User: Which surface of DNA-3-methyladenine glycosylase I from Ligilactobacillus does this 67-residue minibinder cover?

Target: MKCPWVYGAKQNLVKYHDKIWCKETHDENEMFRRLCLLIFQCGLKWQMILDKQEVLERIFYHFNPEKIVSIAMCDTYFTEYVTGSINNRKKIRAIIHNAETLIKLHEQGIYLKDLVWDCSNHRVIDHHWQHVEEIPNQTELSKQLTKKLRMAGFHFIGPKNMYVYLQMVGVLNDHLIYCESR

Starting binder: QKELIEIIIKILIYIAQIYQDLLDKKNGDDDDDDGDGEYNPEAEAIQEFLDFLYKIIPILKKILEQQ

Predicted starting complex, target first:
């Protein structure tokens, strides 16, 4: 059995549930890529982001921070930006800002992976949820991560999207207790 | 006819620009850009409409080139 929200879902959402969601990663580039995708999701359904992911990754150079920052010097960021993209200038500016922040942090020997995983003492947190209704939308941990990333200079960060981020990078295992993708 | 298709493309681009500005206001008009925005069906509908426009404009441009 799988978590209830994937039954009847498109194959890309099922693959996300099975391979990405609540699966731990400590890879700096992958964690930044997922943060960027989460920022695009704000106010929209995650399914829309998954449908657009290939185009978004191409437009933004797989969210490579140095490449993102290097193109920010252009008044029109992308001709392809208008085709298949998420057309929100504040989200795009936030992603560019966060790429700049990440580059500066790396120069100081500070890494996003450490900021995030330090919050849980490098442990995966598994509450063994039985029902999706038990899963909160924010916690004290997500509030702590919010403060930490804001202090580091990241924009577009709040307690609710940081809870989702903790799931996306696998600090949390919120797969239901019977889910075969645990 | 070629001239009509050119006018339609110009109108669609103009409409896309209007809705792009509207979308930017919906998702980022608040001073608190904290990423915790709730699902907004209006913002999603605008994004879906923009997706439609960005799909058909290249098709019309291709038809114009073939004339």
């Amino acid at each position: 059995m799988k978590c209830p929200w994937v039954y009847g879902a498109k194959q890309n959402l099922v693959k996300y549930h099975d391979k990405i969601w609540c699966k731990e990663t400590h890879d700096e580039n992958e964690m930044f890529r997922r943060l960027c995708l989460l920022i695009f999701q704000c106010g929209l359904k995650w399914q829309m982001i998954l449908d657009k992911q290939e185009v978004l990754e191409r437009i933004f150079y797989h969210f490579n921070p140095e490449k993102i920052v290097s193109i920010a010097m252009c008044d029109t960021y992308f001709t392809e930006y208008v085709t298949g993209s998420i057309n929100n200038r504040k989200k795009i500016r936030a992603i560019i800002h966060n790429a700049e922040t990440l580059i500066k942090l790396h120069e100081q020997g500070i890494y996003l992976k450490d900021l995030v995983w330090d919050c849980s003492n490098h442990r995966v947190i598994d509450h063994h949820w039985q029902h999706v209704e038990e899963i909160p939308n924010q916690t004290e941990l997500s509030k702590q991560l919010t403060k930490k990333l804001r202090m580091a200079g990241f924009h577009f960060i709040g307690p609710k999207n940081m809870y989702v981020y903790l799931q996306m990078v696998g600090v949390l295992n919120d797969h239901l207790i019977y889910c075969e993708s645990r | 006819q070629k001239e009509l298709i050119e006018i339609i493309i110009k109108i669609l681009i103009y409409i896309a620009q209007i809705y792009q500005d509207l979308l930017d206001k919906k998702n980022g008009d608040d001073d608190d850009d904290d990423g915790d925005g709730e699902y907004n069906p209006e913002a999603e509908a605008i994004q879906e409409f923009l997706d439609f426009l960005y799909k058909i404009i290249p098709i019309l441009k291709k038809i114009l080139e073939q004339q």

Expert: It covers a patch of loops and helix ends rich in basic residues, including the target's K45, K52, R89, K90 and K160. The binder meets it with two helices joined by an aspartate-rich loop. Structures and effects all come from comparing computer predictions, with nothing measured. Each trial makes swaps in the parent, the best binder so far.

User: The first trial is D34→N + G35→P, in the loop. The backbone of D34 hydrogen-bonds to the target's I157 and G158, and that of G35 to N161. What happens?

Expert: The modelled interface holds level, so the parent stays. N34 has no steady contact, while P35 rests against the target's F156, I157 and G158. The new packing may offset the lost hydrogen bonds.

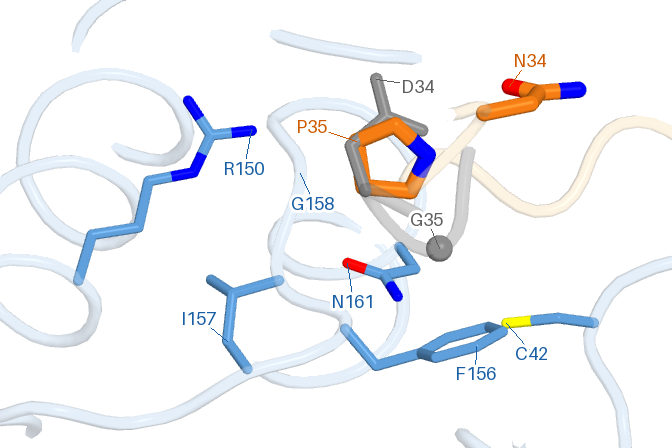
G35→P + D34→N near the target's F156, I157 and G158, with old side chains gray, new ones orange and target residues blue. In every panel, a dashed line is a polar contact in that particular model; a bond that most other predictions lack is treated as absent in the text.

User: What about L23→V + N27→T + D36→G + D51→N? On the target, helix residue L23 grazes N88, and loop residue N27 skims C42, N88, K91 and F156. D36 grips G158 through N161, and D51 in the second helix pairs with K52.

Expert: The calculation has no preference, and nothing is kept. The pose shifts, with V23 packing on the target's N88 and T27 engaging N88, K90 and F156. G36 loses its grip, and N51 trades the salt bridge for a hydrogen bond to the target's S85 backbone. Gains and losses plausibly cancel.

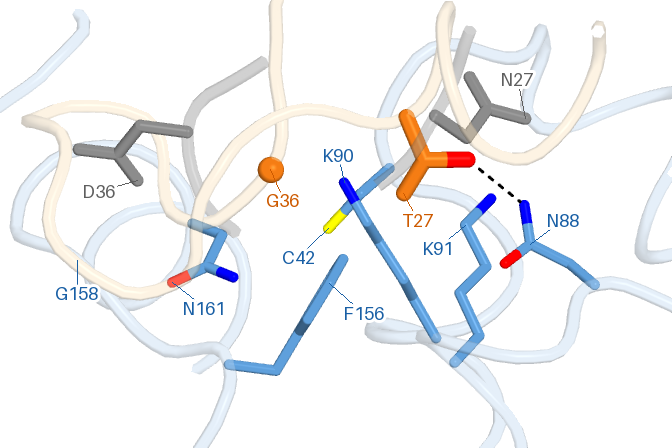
N27→T + D36→G with the target's N88, K90, F156 and N161.

User: And G35→E + N40→F? These loop residues bond through their backbones to the target's N161 and G43, respectively.

Expert: The pair is disfavored by the calculation and dropped. No reliable pose emerges, so contacts cannot explain why.

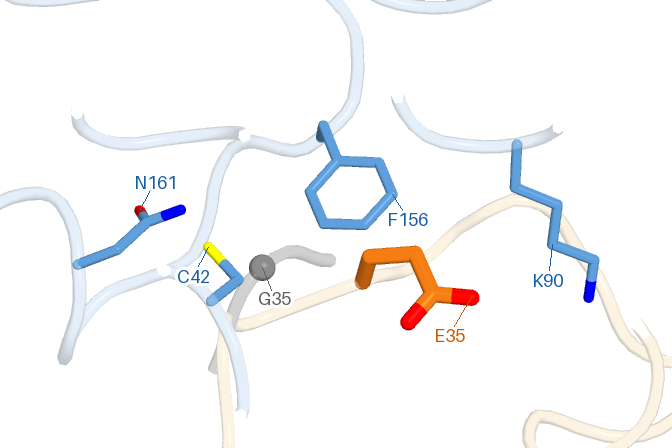
G35→E near the target's C42, F156 and N161.

User: How does D36→G + A43→L fare? D36 holds the target's G158 through N161, while A43 in the second helix only brushes its L44.

Expert: It makes no appreciable difference, and the parent stands. The binder's L43 covers the target's G43 and L44, but G36 keeps only faint contacts. Added hydrophobic packing may compensate for a looser loop.

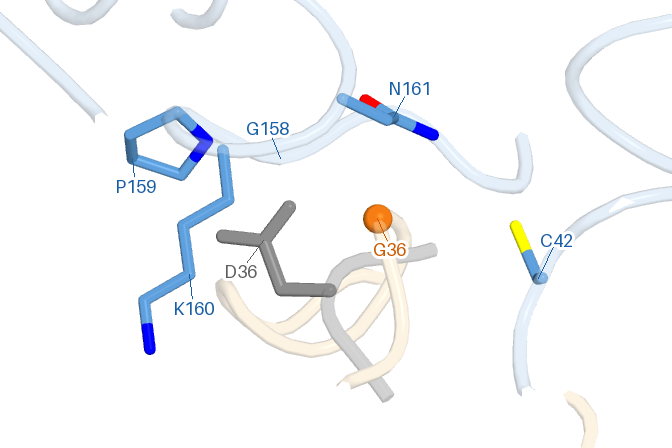
D36→G beside the target's G158, P159, K160 and N161.

User: What of N40→F + E44→Q? N40 has that backbone bond to the target's G43, and E44 in the second helix lies against its K45 and M48.

Expert: The modelled interface is essentially unchanged, so neither is adopted. F40 keeps the bond, which needs no particular side chain. Q44 retains the packing and bonds to the target's K45 backbone. Since F40 is tolerated here, E35 is the likelier culprit in the earlier pair.

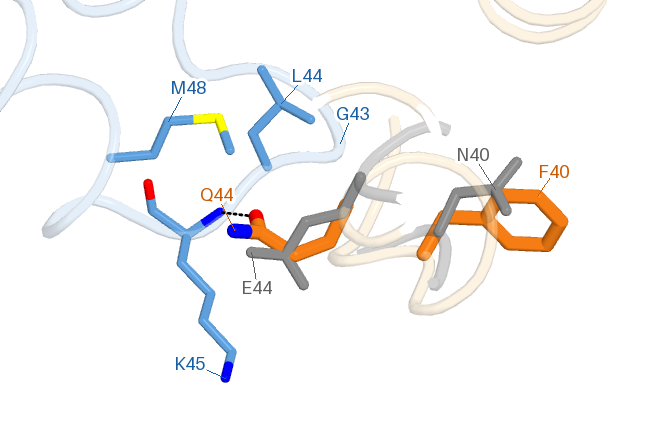
E44→Q + N40→F with the target's G43, K45 and M48.

User: Suppose the trial is N27→T + A43→L. N27 lightly touches the target's C42, N88, K91 and F156, and A43 its L44.

Expert: The modelled interface improves greatly, and this becomes the parent. T27 hydrogen-bonds to the target's N88, bonds through its backbone to K90, and packs against both of them, K91 and F156. L43 settles on the target's G43 and L44. Threonine's hydroxyl and methyl seem suited to a partly polar niche, and leucine to a greasy one. Each appeared earlier with D36→G without net gain, so credit belongs to the pair.

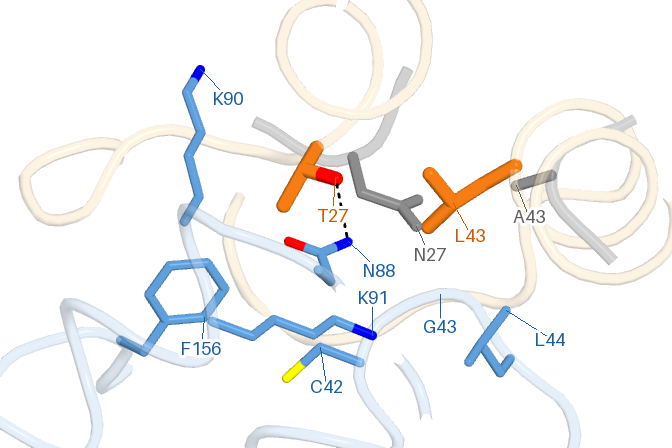
N27→T + A43→L with the target's G43, L44, N88, K90 and F156.

User: Next is G28→P + E38→D, both in the loop. G28 now grazes the target's K90 and F156, and E38 forms a salt bridge with K160.

Expert: The calculation favors this, and both swaps join the parent. P28 packs against the target's C42, while D38 keeps the bridge and also lies against K160. The binder's D30 gains a backbone bond to the target's F156, though D24 loses its bridge to R89. Proline may steady the loop while the shorter acid draws it closer.

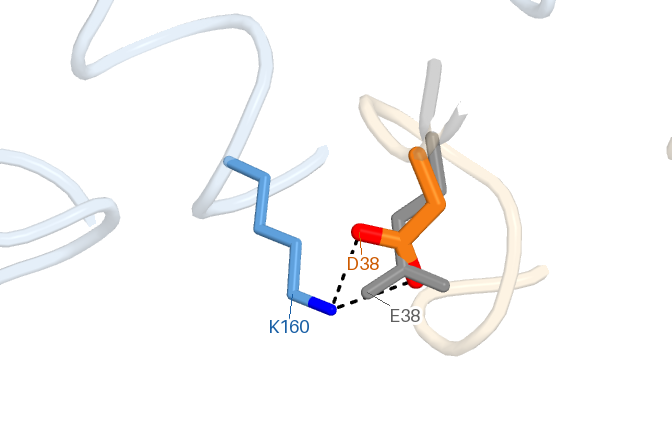
E38→D beside the target's K160.

User: What about A16→P + D24→S in the first helix? A16 skims the target's Y81, and D24 packs on K90 and bonds to it through the backbone.

Expert: The modelled interface deteriorates, so the parent remains. P16 has no steady contact, and S24 keeps the bond without the packing. Proline may distort the helix, and serine removes a negative charge near basic residues.

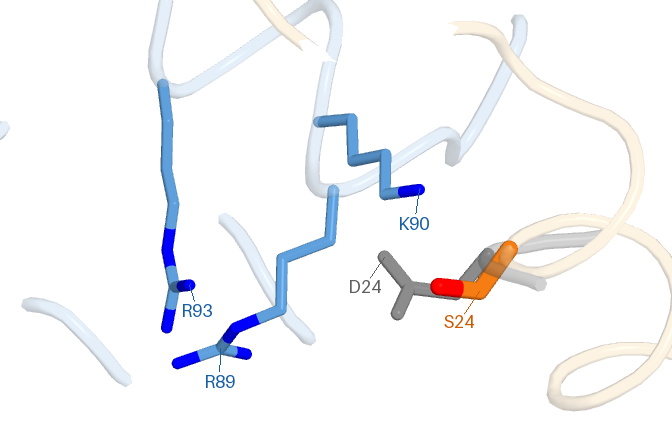
D24→S near the target's R89, K90 and R93.

User: And Q20→M + L23→W + D30→N + Q47→N? On the target, Q20 bonds to the N87 backbone, L23 packs on N88, and loop residue D30 holds H155 and F156. Q47 in the second helix touches L44 and M48 and bonds to the I86 backbone.

Expert: This set is strongly disfavored and discarded. M20 and N47 barely engage, although W23 spreads across the target's I86, N87 and N88. N30 still touches the target's H155 but loses that hydrogen bond. Methionine lacks glutamine's amide and asparagine lacks its reach, which may matter, but no swap is isolated.

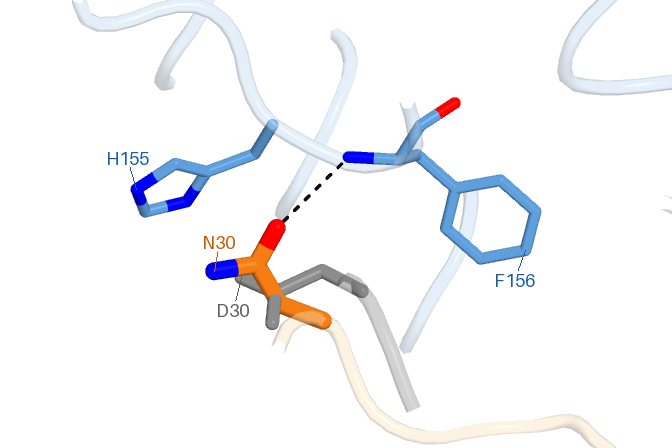
D30→N beside the target's H155 and F156.

User: How about D30→T + Y39→Q in the loop? D30 bonds to the target's H155 and F156, and Y39 lies across L44 and K45.

Expert: The calculation disfavors it, leaving the parent in place. T30 hardly reaches the target's H155, and Q39 retains only K45. Aspartate probably suits the histidine better, and an aromatic ring the leucine.

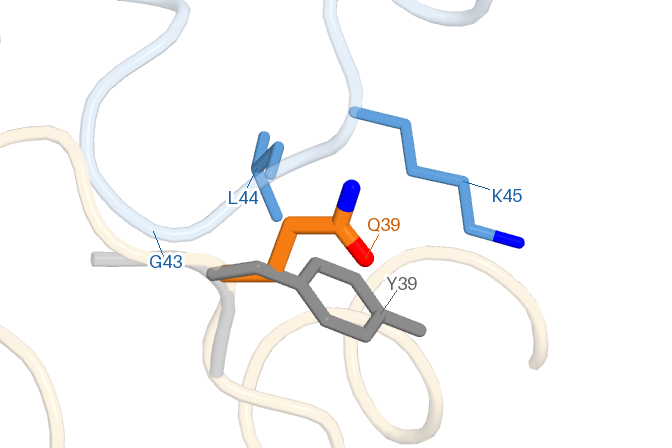
Y39→Q with the target's G43, L44 and K45.

User: What does P28→L + D51→M do? P28 rests on the target's C42, and D51 pairs with its K52.

Expert: The modelled interface deteriorates, and the parent is kept. L28 leaves the target's C42, and the binder's D30 loses its bonds to H155 and F156. M51 packs on the target's M48 and K52 without a salt bridge. An earlier neutral trial also lost that bridge, so loop shape may matter more.

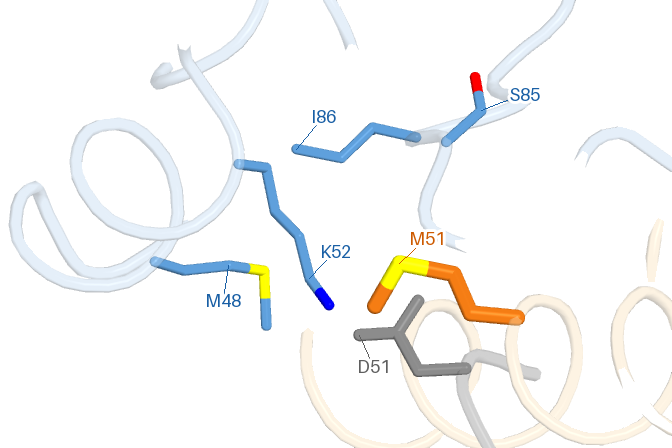
D51→M near the target's M48 and K52.

User: Consider D24→E + D33→L + N40→T + Y54→R. On the target, D24 contacts K90, loop residue D33 bridges to R150 and touches P159, and N40 holds G43. Y54 in the second helix packs on Y81 and N87, with a backbone bond to T83.

Expert: These are disfavored and left behind. E24 adds contacts with the target's N88 and R89, and T40 still holds G43. However, L33 gives up the bridge for packing on the target's F156 and I157, and R54 makes only glancing contact. Losing the tyrosine's broad face may contribute, as may the binder's D30 again losing its bonds.

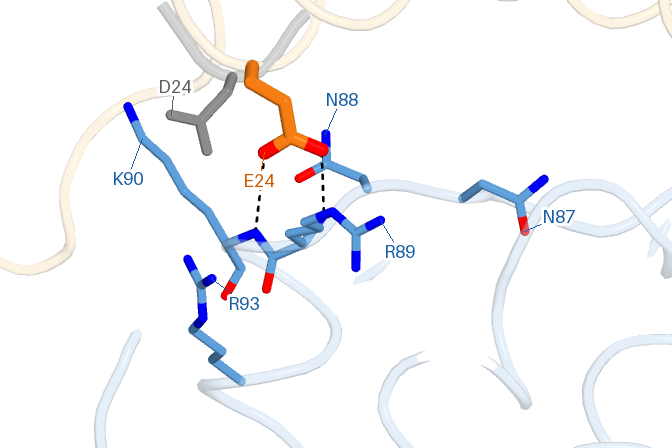
D24→E with the target's N88, R89 and K90.

User: What about L23→E + D24→L + D38→N + E44→R? On the target, L23 touches N88, D24 holds K90, D38 pairs with K160, and E44 covers L44, K45 and M48.

Expert: The calculation disfavors this heavily, and it is dropped. With no trustworthy pose, there are no contacts to interpret. Removing acids and adding arginine could be a poor match for this basic surface.

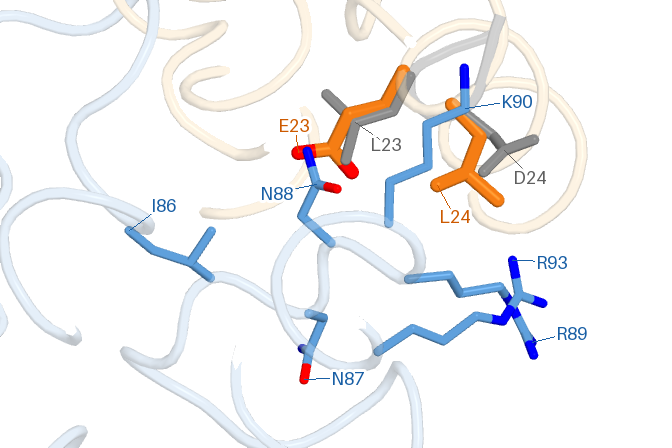
D24→L + L23→E laid onto the parent's pose, near the target's N88, R89 and K90.

User: And T27→Q + D38→N? T27 nestles among the target's N88, K90, K91 and F156, and D38 bridges to K160.

Expert: The modelled interface deteriorates sharply, so the parent stays. Q27 keeps most contacts but loses the target's K91, and N38 offers K160 only a hydrogen bond. The binder's P28, D30 and D33 also lose contacts. The missing charge or the longer side chain at 27 may unsettle the loop.

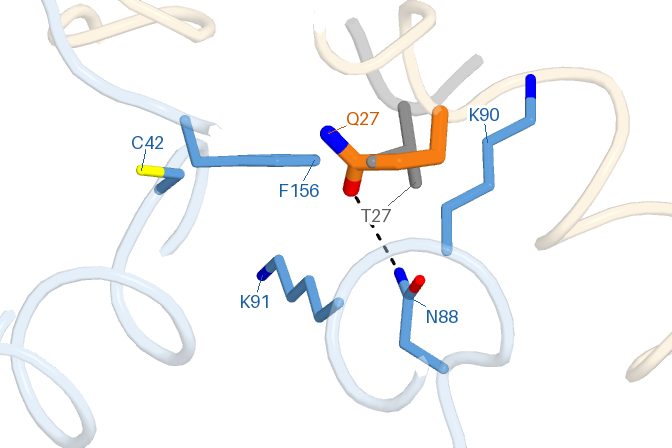
T27→Q among the target's N88, K90, K91 and F156.

User: How does G35→P + D36→G + E44→Q + K55→E fare? On the target, G35 now grazes C42, D36 holds G158, K160 and N161, and E44 covers L44, K45 and M48. K55 in the second helix skims T83.

Expert: The modelled interface improves, and all four enter the parent. P35 packs on the target's F156 and I157, G36 largely lets go, Q44 preserves the old contacts, and E55 has no steady partner. The backbones of the binder's D32 and D33 now bond to the target's R150, replacing D33's bridge. Proline followed by flexible glycine may reseat the loop, but no swap earns individual credit, and three appeared in neutral trials.

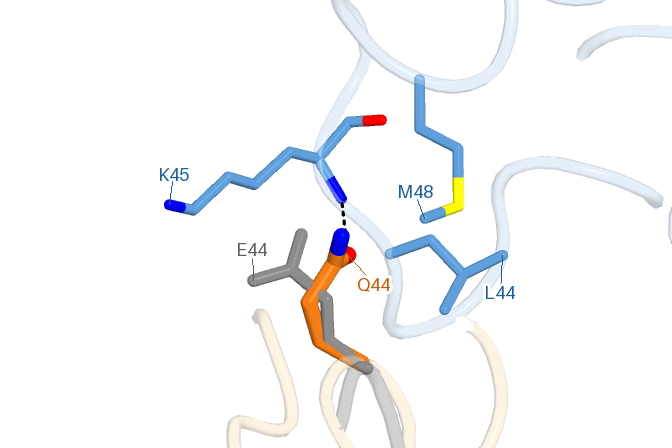
E44→Q with the target's L44, K45 and M48.

User: What about I13→Q + D32→E? I13 in the first helix rests on the target's Y81, and the backbone of loop residue D32 bonds to R150.

Expert: The calculation is indifferent, so the parent stands. Q13 has no steady contact, suggesting that this packing matters little. E32 keeps the bond, as expected for a backbone interaction.

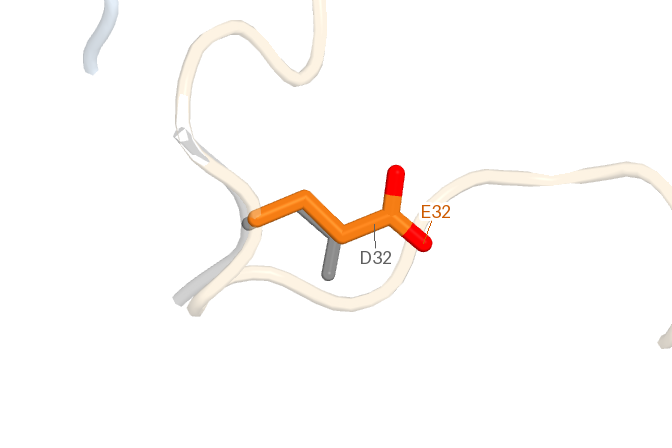
D32→E, with no target residue close enough to be drawn.

User: Which design is best overall?

Expert: The one carrying N27→T + G28→P + G35→P + D36→G + E38→D + A43→L + E44→Q + K55→E. Its modelled interface is confidently predicted and greatly improved over the start.

Final binder: QKELIEIIIKILIYIAQIYQDLLDKKTPDDDDDDPGGDYNPELQAIQEFLDFLYEIIPILKKILEQQ

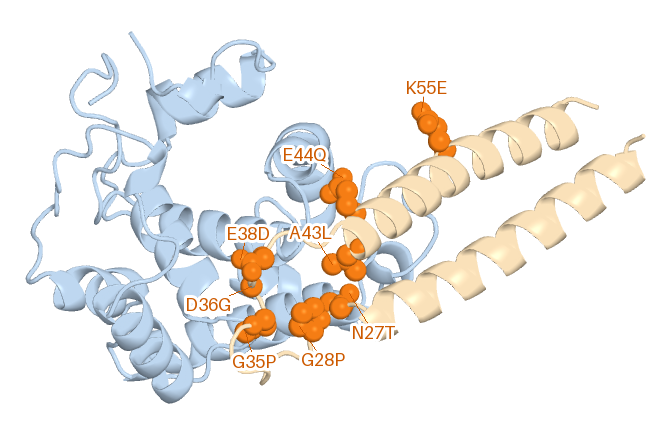
The whole final complex, target pale blue and binder pale orange, with side chains that differ from the start as orange spheres.

User: What does this target want from a binder?

Expert: The predictions favor a shaped, acidic loop flanked by well-packed helices. The largest gain pairs a compact threonine at binder position 27, among the target's N88, K90 and F156, with leucine at 43 over its G43 and L44. Prolines at 28 and 35 fit the target's C42 and F156–I157, and aspartates at 24, 30 and 38 suit its K90, H155 and K160. Glutamines at 20 and 47 reach the target's backbone, while tyrosines at 39 and 54 cover its L44 and Y81. Binder positions 13, 32 and 40 appear more forgiving.

The calculation disfavors variants that replace those aspartates, glutamines or tyrosines, exchange P28 for leucine, lengthen residue 27, or put proline within the first helix. Because swaps always come in groups, these preferences remain inferences.